The target is a plasmid stabilization protein from Cyanophyceae, the cyanobacteria, and the sequence used here may be one domain of it.

Target sequence: MSNYSLTDQAIEDINEICDYLSNFNLDSATEFLNSIENKCQFLAQFPNMGRSYAELLPELRGISVNPYIIFYRLIKDDVEIIRVVNGYRNIESLFSESDI

The binder is a nanobody (VHH), whose three variable loops are called CDR1, CDR2 and CDR3.

Starting design: EVKLVESGGGLVQPGGSLRLSCAASGRTRHIVIMGWYRQTPGKQRDLVAGIGSKGGTNYGDSVKGRFTISRDNTKNTVYLQMNSLKPEDTAVYYCAARRITRRAVGGPLYWGQGTQVTVSS

Backbone model:
Amino acid sequence: MSNYSLTDQAIEDINEICDYLSNFNLDSATEFLNSIENKCQFLAQFPNMGRSYAELLPELRGISVNPYIIFYRLIKDDVEIIRVVNGYRNIESLFSESDI
Amino acid sequence: EVKLVESGGGLVQPGGSLRLSCAASGRTRHIVIMGWYRQTPGKQRDLVAGIGSKGGTNYGDSVKGRFTISRDNTKNTVYLQMNSLKPEDTAVYYCAARRITRRAVGGPLYWGQGTQVTVSS
């Protein structure tokens, strides 16, 4: 059975993006949430479809939902969503300062 | 689960004002969007106004400048101040909310039962 879960930081990432998008167009915020959900369900079914980001953290993987990247890892049979961030950010600084 | 209860609807003359309220109860943690939609018979529900958890707001084009959405996070309540009402604003107004959980980003959209707003002479 497909399962994914979000860390506290991933929830906050999504909340921040959603609030930002709400300033411009609520439909965009809604589409963002739907796109993230669809991709997370996809990852639960096909956890290895994302590329490896092991250079940033051991076992870290990532998959695009343009312009965002979903960072995740595998825990047993589950996908744990670690971060959801704009792909234009300095990704390396996220993991060198924020830990997990 | 989240339960949404609307109030404040009624009959009003053109040019008048109404204030709708929507109180959320139950599992209200991480409600990321709240908003108001409206529906006339035979048509789809239209977005009237939305508000994010940190105060980002958006309005449908037909209500900009006349309607104001606000949110009181201590009461888990969203408000819609409707000024300069027109007959075209007549509709059932629905409160809606979306929350995130650890296992669902695109969880169900919660809806209230709706409150009737009628603008007529």

The site on the target spans a short strand (Tyr4 to Leu6), a helix bearing the acidic Glu12, Glu16 and Asp19, and a second helix carrying Leu26, Leu33, Ile36 and Glu37. Numbering is sequential along each chain and follows no antibody scheme. All structures and effects on binding described here are computed estimates, and none has been tested by experiment.

Each candidate edits the reference, meaning the best binder so far, and is compared with it.

## Candidate 1: position 103

Binder Arg103, in CDR3, only grazes target Asn3 and Tyr4. What does the hydrophobic edit Arg103Ile do?

Result: Predicted affinity is about the same, and the reference stays. Isoleucine brushes target Tyr4 and Ser5, which suggests that this side chain contributes little.

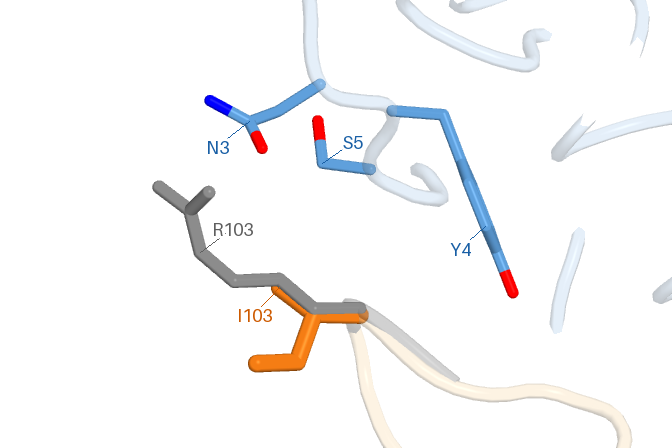
Arg103Ile beside target Asn3, Tyr4 and Ser5, with the old side chain gray, the new one orange and target residues blue. Only one of the repeated predictions is pictured each time, with dashes for its possible hydrogen bonds; some don't hold up in repeat predictions, and the text doesn't count them.

## Candidate 2: along CDR3

Binder Val105 rests against target Leu6, Ile14, Leu33, Ile36 and Glu37. Gly106 hydrogen-bonds through its backbone to target Glu37, Arg98 meets target Leu33 and Asn34, and Arg103 is peripheral. How do Arg98Lys, Arg103Met, Val105Met and Gly106Tyr fare together?

Result: The set is predicted to be severely damaging and is dropped. No reliable pose emerges, so crowding at 105 and 106 is only a possible cause.

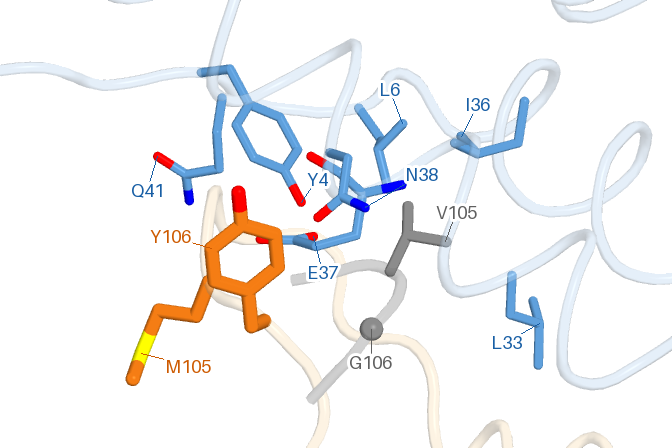
Val105Met and Gly106Tyr laid onto the earlier pose, near target Tyr4, Leu6, Leu33, Ile36 and Glu37.

## Candidate 3: position 54

Binder Lys54, in CDR2, forms salt bridges with target Glu12 and Glu16 and a backbone hydrogen bond to Asp19. What follows from Lys54Tyr?

Result: Predicted affinity rises, making this the reference. Tyrosine keeps the backbone bond, hydrogen-bonds to target Glu12 and lies along Asn15, Glu16 and Asp19. A neutral residue may do better because lysine's salt bridges scarcely repay the cost of stripping water from its charge.

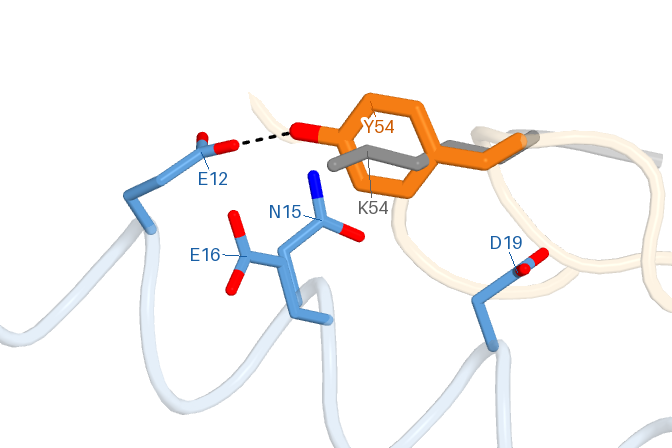
Lys54Tyr with target Glu12, Asn15, Glu16 and Asp19.

## Candidate 4: positions 50, 54, 98 and 105

Binder Gly50 skims target Leu26, and Tyr54 lines the acidic helix. Binder Arg98 and Val105 both touch target Leu33. What happens with Gly50Leu, Tyr54His, Arg98Ser and Val105Leu?

Result: Predicted affinity falls sharply, and the reference holds. The binder cannot be placed with confidence, so contacts cannot tell us which edit is responsible.

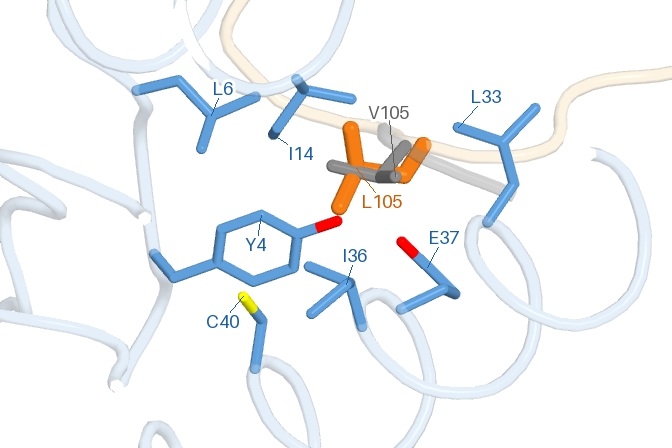
Val105Leu with target Leu6, Ile14, Leu33 and Ile36.

## Candidate 5: position 33

Binder Ile33, in CDR1, sits against target Leu26 and Ala29. How does the longer side chain of Ile33Met compare?

Result: The edit is predicted to be damaging and is not kept. Methionine reaches target Cys18 but leaves Leu26, while binder Gly55 and Arg98 lose hydrogen bonds. A branched side chain may fit this patch better.

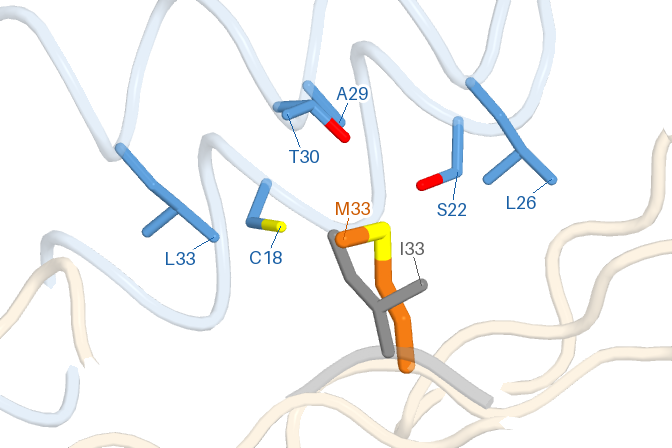
Ile33Met with target Cys18, Leu26 and Ala29.

## Candidate 6: all three loops

Binder Val32 touches target Asn15, and Asn58 bonds to the backbone of target Phe24. In CDR3, Arg102 engages target Leu6 and Asp8, while Ala104 grazes target Tyr4 and Glu37. Where do Val32Arg, Asn58Tyr, Arg102Ser and Ala104Pro lead?

Result: Predicted affinity falls steeply, with no dependable pose, and the edits are discarded. Proline might distort CDR3 beside the target's strand, but its effect is not isolated.

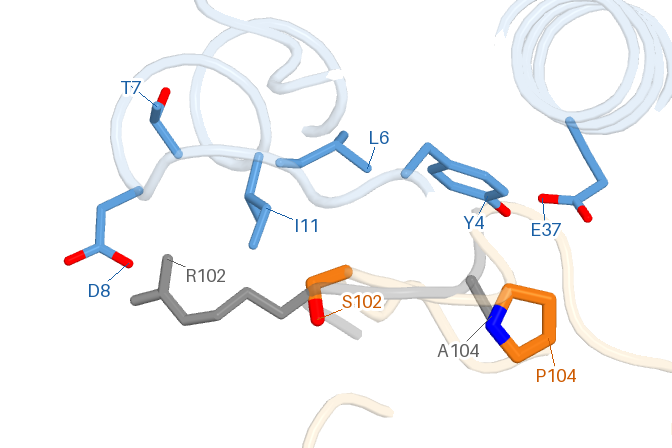
Arg102Ser and Ala104Pro with target Tyr4, Leu6, Asp8 and Glu37.

## Candidate 7: position 106

Binder Gly106 bonds to target Glu37 through its backbone. What comes of adding a side chain with Gly106Ile?

Result: Predicted affinity falls, so glycine stays. Isoleucine keeps the bond and contacts target Leu33, Asn34 and Glu37, but binder Arg98 loses its hold on the first two. The new side chain appears to displace a neighbor.

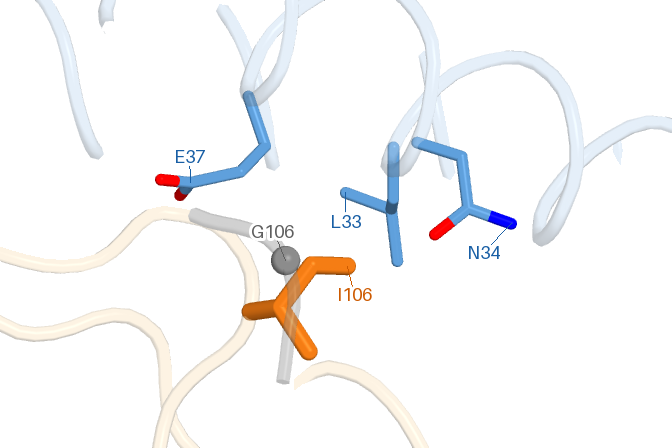
Gly106Ile with target Leu33, Asn34 and Glu37.

## Candidate 8: position 105

Binder Val105 nestles among target Leu6, Ile14, Leu33 and Ile36, its backbone bonded to Tyr4 and Glu37. What does Val105Ala do?

Result: It is predicted to be advantageous and joins the reference. Alanine keeps both backbone bonds but packs only against target Ile36. The contacts do not explain the gain, though a smaller residue may let the loop settle with less strain.

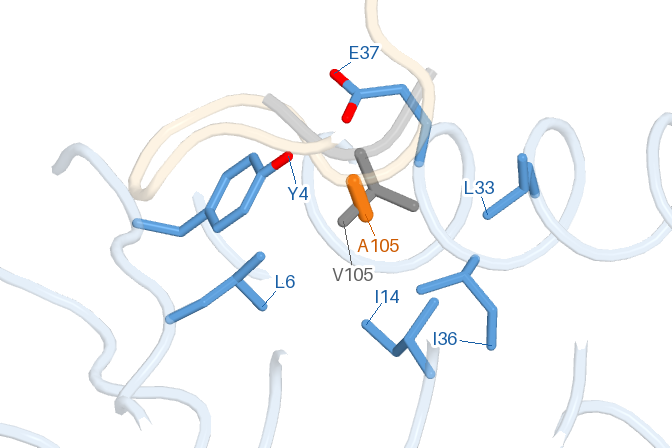
Val105Ala with target Tyr4, Leu6, Ile14, Leu33, Ile36 and Glu37.

## Candidate 9: positions 32, 54, 56 and 103

Binder Val32 and Tyr54 both touch target Asn15. The backbones of binder Gly56 and Arg103 bond to target Asp19 and Tyr4, respectively. How do Val32Ile, Tyr54Lys, Gly56Ser and Arg103Asn compare?

Result: Predicted affinity falls, and none is retained. Binder Ile32 and Ser56 add contacts, yet Ser53, Thr57 and Asn58 lose backbone hydrogen bonds to the target. CDR2 may have shifted, and restoring lysine probably undoes the earlier gain.

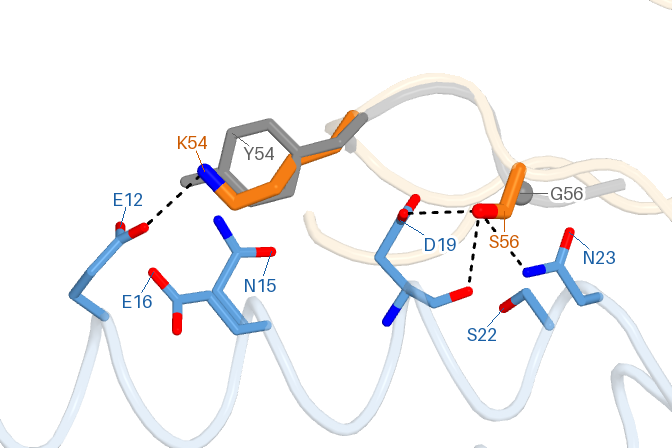
Tyr54Lys and Gly56Ser with target Glu12, Glu16, Asp19, Ser22 and Asn23.

## Candidate 10: along the acidic helix

Binder His30 and Ile100 touch target Ile11, with Ile100 also reaching target Ile14 and Leu33. Gly56 bonds to target Asp19, and Arg102 pairs with target Asp8. What is the effect of His30Tyr, Gly56Asn, Ile100Leu and Arg102Tyr?

Result: The combination is predicted to be highly damaging and is set aside. The salt bridge to target Asp8 becomes a hydrogen bond, and binder positions 56 to 58 lose backbone bonds. A disturbed CDR2 is again a plausible contributor.

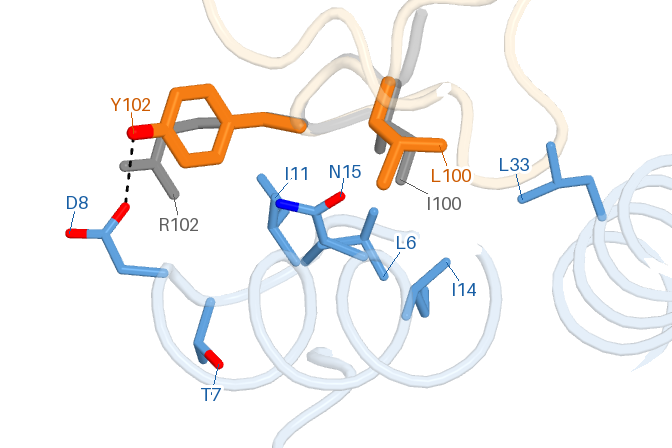
Arg102Tyr and Ile100Leu with target Leu6, Asp8, Ile11 and Ile14.

## Candidate 11: position 58

Binder Asn58 hydrogen-bonds to the backbone of target Ser22 and Phe24, near the turn between the helices. What happens with Asn58Ile?

Result: Predicted affinity falls a long way, so asparagine remains. Isoleucine touches target Leu26, but both bonds vanish. The exposed backbone at this turn probably needs a polar partner.

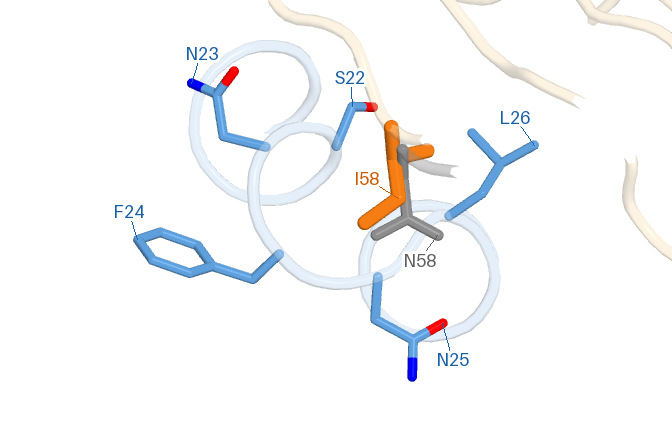
Asn58Ile with target Ser22, Phe24, Asn25 and Leu26.

## Candidate 12: positions 57 and 104

The backbone of binder Thr57 bonds to target Asn23, while Ala104 makes only glancing contact with target Tyr4 and Glu37. What do Thr57Ser and Ala104Asn bring?

Result: Predicted affinity rises, and both edits carry forward. Ser57 loses its bond, but Asn104 gains a backbone bond to target Tyr4, and Ala105 now presses against target Glu37. Better seating of CDR3 may outweigh the loss.

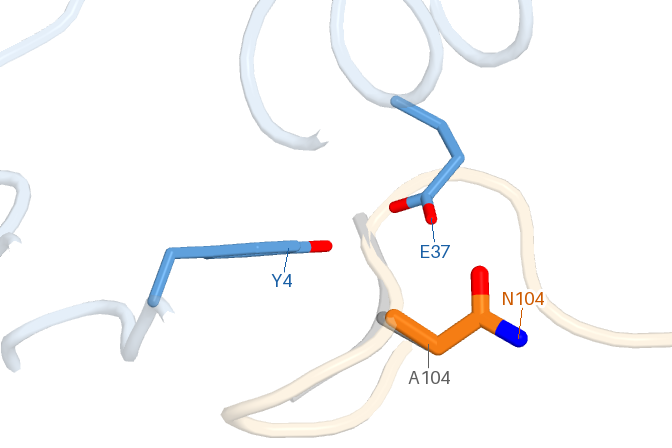
Ala104Asn with target Tyr4 and Glu37.

## Candidate 13: three arginines and an asparagine

Binder Arg29 grazes target Asp8, Arg98 touches target Leu33, and the Arg103 backbone bonds to target Tyr4. Asn58 bonds to the backbone of target Phe24. How do Arg29Asp, Asn58Ser, Arg98Ile and Arg103Ser fare?

Result: Together they are predicted to be advantageous, giving a new reference. Ser58 hydrogen-bonds to the backbone of target Ser22 and Leu26. Ile98 and Ser103 preserve the old contacts, and Asp29 has no stable partner. Serine's fit at the turn may explain the gain, although no edit can be credited alone.

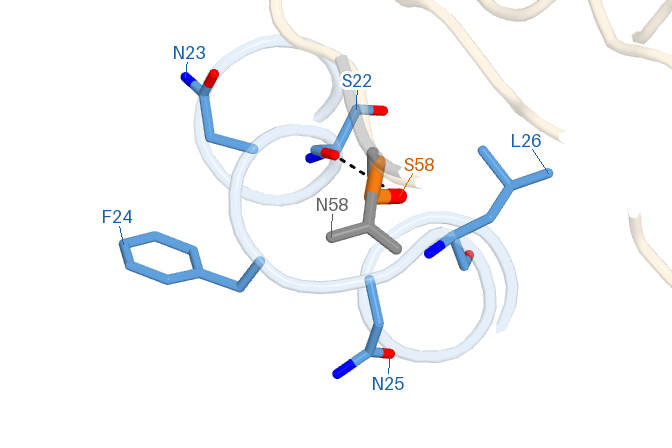
Asn58Ser with target Ser22, Phe24, Asn25 and Leu26.

## Candidate 14: positions 56, 100, 102 and 104

Binder Ile100 lies against target Ile11 and Ile14, and Arg102 holds target Leu6 and Asp8. The Gly56 and Asn104 backbones bond to target Asp19 and Tyr4, respectively. What follows from Gly56Glu, Ile100Trp, Arg102Ser and Asn104Arg?

Result: Predicted affinity falls heavily, leaving the reference in place. Without a trustworthy pose, we can only suspect tryptophan's bulk or repulsion between the new glutamate and target Asp19.

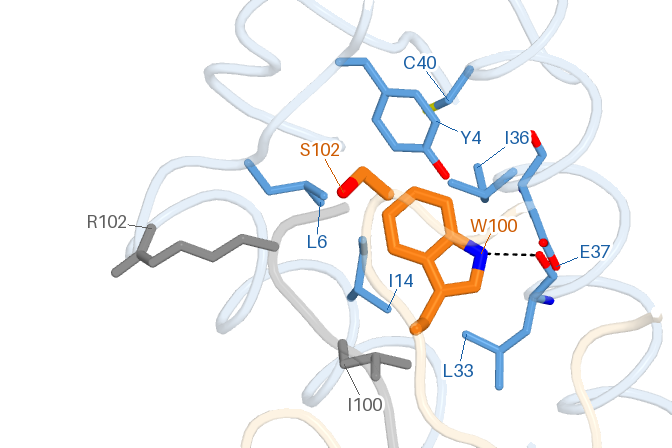
Ile100Trp and Arg102Ser with target Tyr4, Leu6, Ile14 and Leu33.

## Candidate 15: position 102

Binder Arg102 forms a salt bridge with target Asp8 and pairs backbone to backbone with Leu6. What does Arg102Ser do alone?

Result: It is predicted to be tolerated, with no clear gain, so arginine stays. Serine loses the salt bridge but keeps the backbone pairing, which is probably the more useful interaction.

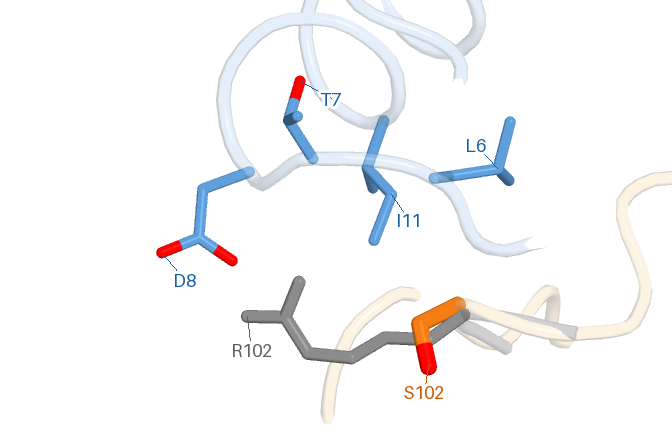
Arg102Ser with target Leu6, Thr7, Asp8 and Ile11.

## Candidate 16: two glutamates

Binder Asn104 and Ala105 both make backbone bonds to target Tyr4, and Ala105 also engages target Ile36 and Glu37. How do Asn104Glu and Ala105Glu compare?

Result: The pair is predicted to be severely damaging and is dropped. Both glutamates hardly reach the target, and backbone bonds disappear from binder positions 102 through 105. Repulsion from target Glu37 may push the loop away.

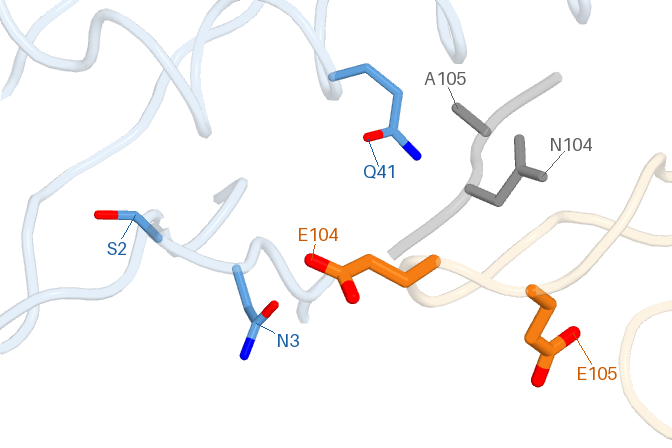
Ala105Glu and Asn104Glu near target Ser2, Asn3 and Gln41, with the old binder laid onto the new pose.

## Candidate 17: positions 33, 57, 103 and 108

Binder Ile33 contacts target Cys18, Leu26 and Ala29. The Ser57 and Ser103 backbones bond to target Asn23 and Tyr4, respectively, while Pro108 has no lasting contact. What happens with Ile33Leu, Ser57Ala, Ser103Arg and Pro108Thr?

Result: Predicted affinity rises, and all four enter the reference. Leucine covers the same patch, Arg103 keeps its bond, Ala57 loses its own and Thr108 stays clear. Binder Gly106 regains a backbone bond to target Glu37, and Ala105 shifts its packing to target Leu6. CDR3 may sit better, but the contacts single out no edit.

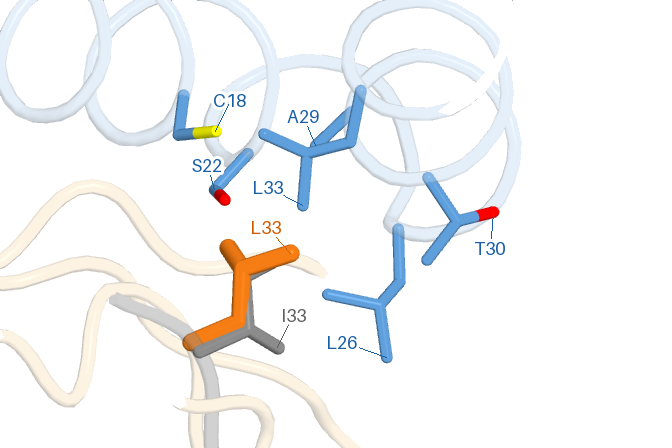
Ile33Leu with target Cys18, Leu26 and Ala29.

## Candidate 18: positions 56, 57, 103 and 105

Binder Gly56 bonds to target Asp19, and Ala57 skims target Ser22 and Asn23. Arg103 and Ala105 bond to target Tyr4, with Ala105 also meeting target Leu6 and Glu37. Where do Gly56Ser, Ala57Thr, Arg103Gln and Ala105Ile lead?

Result: Predicted affinity falls sharply, and the reference stands. Ser56 and Ile105 touch more of the target, but binder Ser58 loses bonds to target Ser22 and Leu26. Added bulk may lever the binder out of position.

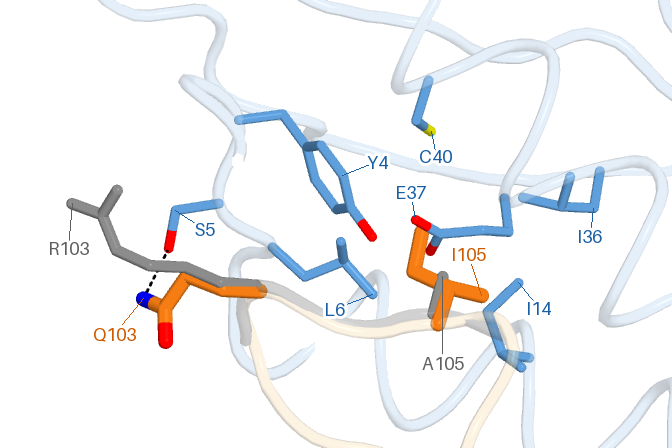
Ala105Ile and Arg103Gln with target Tyr4, Leu6, Ile14, Ile36 and Cys40.

## Candidate 19: glutamine at 54

Binder Tyr54 hydrogen-bonds to target Glu12 and lies against Glu16 and Asp19. What does Tyr54Gln change?

Result: Predicted affinity holds roughly steady, and tyrosine is kept. Glutamine retains only the backbone bond and packing with target Asp19. The earlier gain here may therefore owe more to removing lysine than to adding a ring.

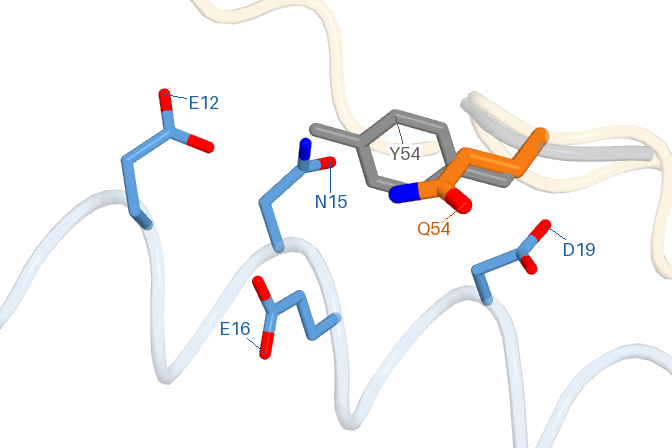
Tyr54Gln with target Glu12, Asn15, Glu16 and Asp19.

## The final design

Candidate 17 is the best overall, with a confidently modeled interface and a predicted affinity far above that of the starting design. It carries Arg29Asp, Ile33Leu, Lys54Tyr, Thr57Ala, Asn58Ser, Arg98Ile, Ala104Asn, Val105Ala and Pro108Thr.

Final sequence: EVKLVESGGGLVQPGGSLRLSCAASGRTDHIVLMGWYRQTPGKQRDLVAGIGSYGGASYGDSVKGRFTISRDNTKNTVYLQMNSLKPEDTAVYYCAAIRITRRNAGGTLYWGQGTQVTVSS

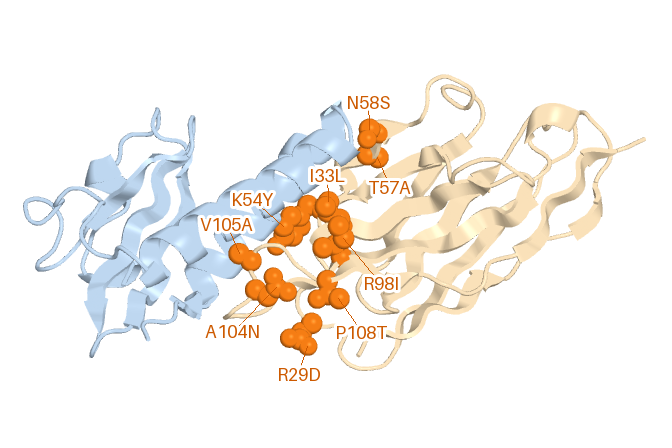
The final complex, with the target pale blue, the binder pale orange and side chains that differ from the start as orange spheres.

## What this target wants

The predictions favor a binder anchored by backbone hydrogen bonds in two places. CDR2 positions 53 to 56 gather around target Asp19, while CDR3 positions 102 to 106 engage target Leu6, Tyr4 and Glu37. Small residues seem to serve these anchors: alanine at 105, glycine at 106 and probably glycine at 56, which is never edited alone.

The favored side chains are neutral and polar at binder position 54 (tyrosine or glutamine) and small and able to hydrogen-bond at 58 (serine or asparagine). Leucine or isoleucine at binder position 33 covers target Cys18, Leu26 and Ala29, and binder Ile100 covers target Ile11 and Ile14. Binder positions 102 and 103 accept some side-chain variation.

The predictions argue against methionine at binder position 33, lysine at 54, isoleucine at 58 or 106, and paired glutamates at 104 and 105. They also advise caution with bulk at 56 and 105, since extra packing appears to be a poor trade when it costs hydrogen bonds elsewhere.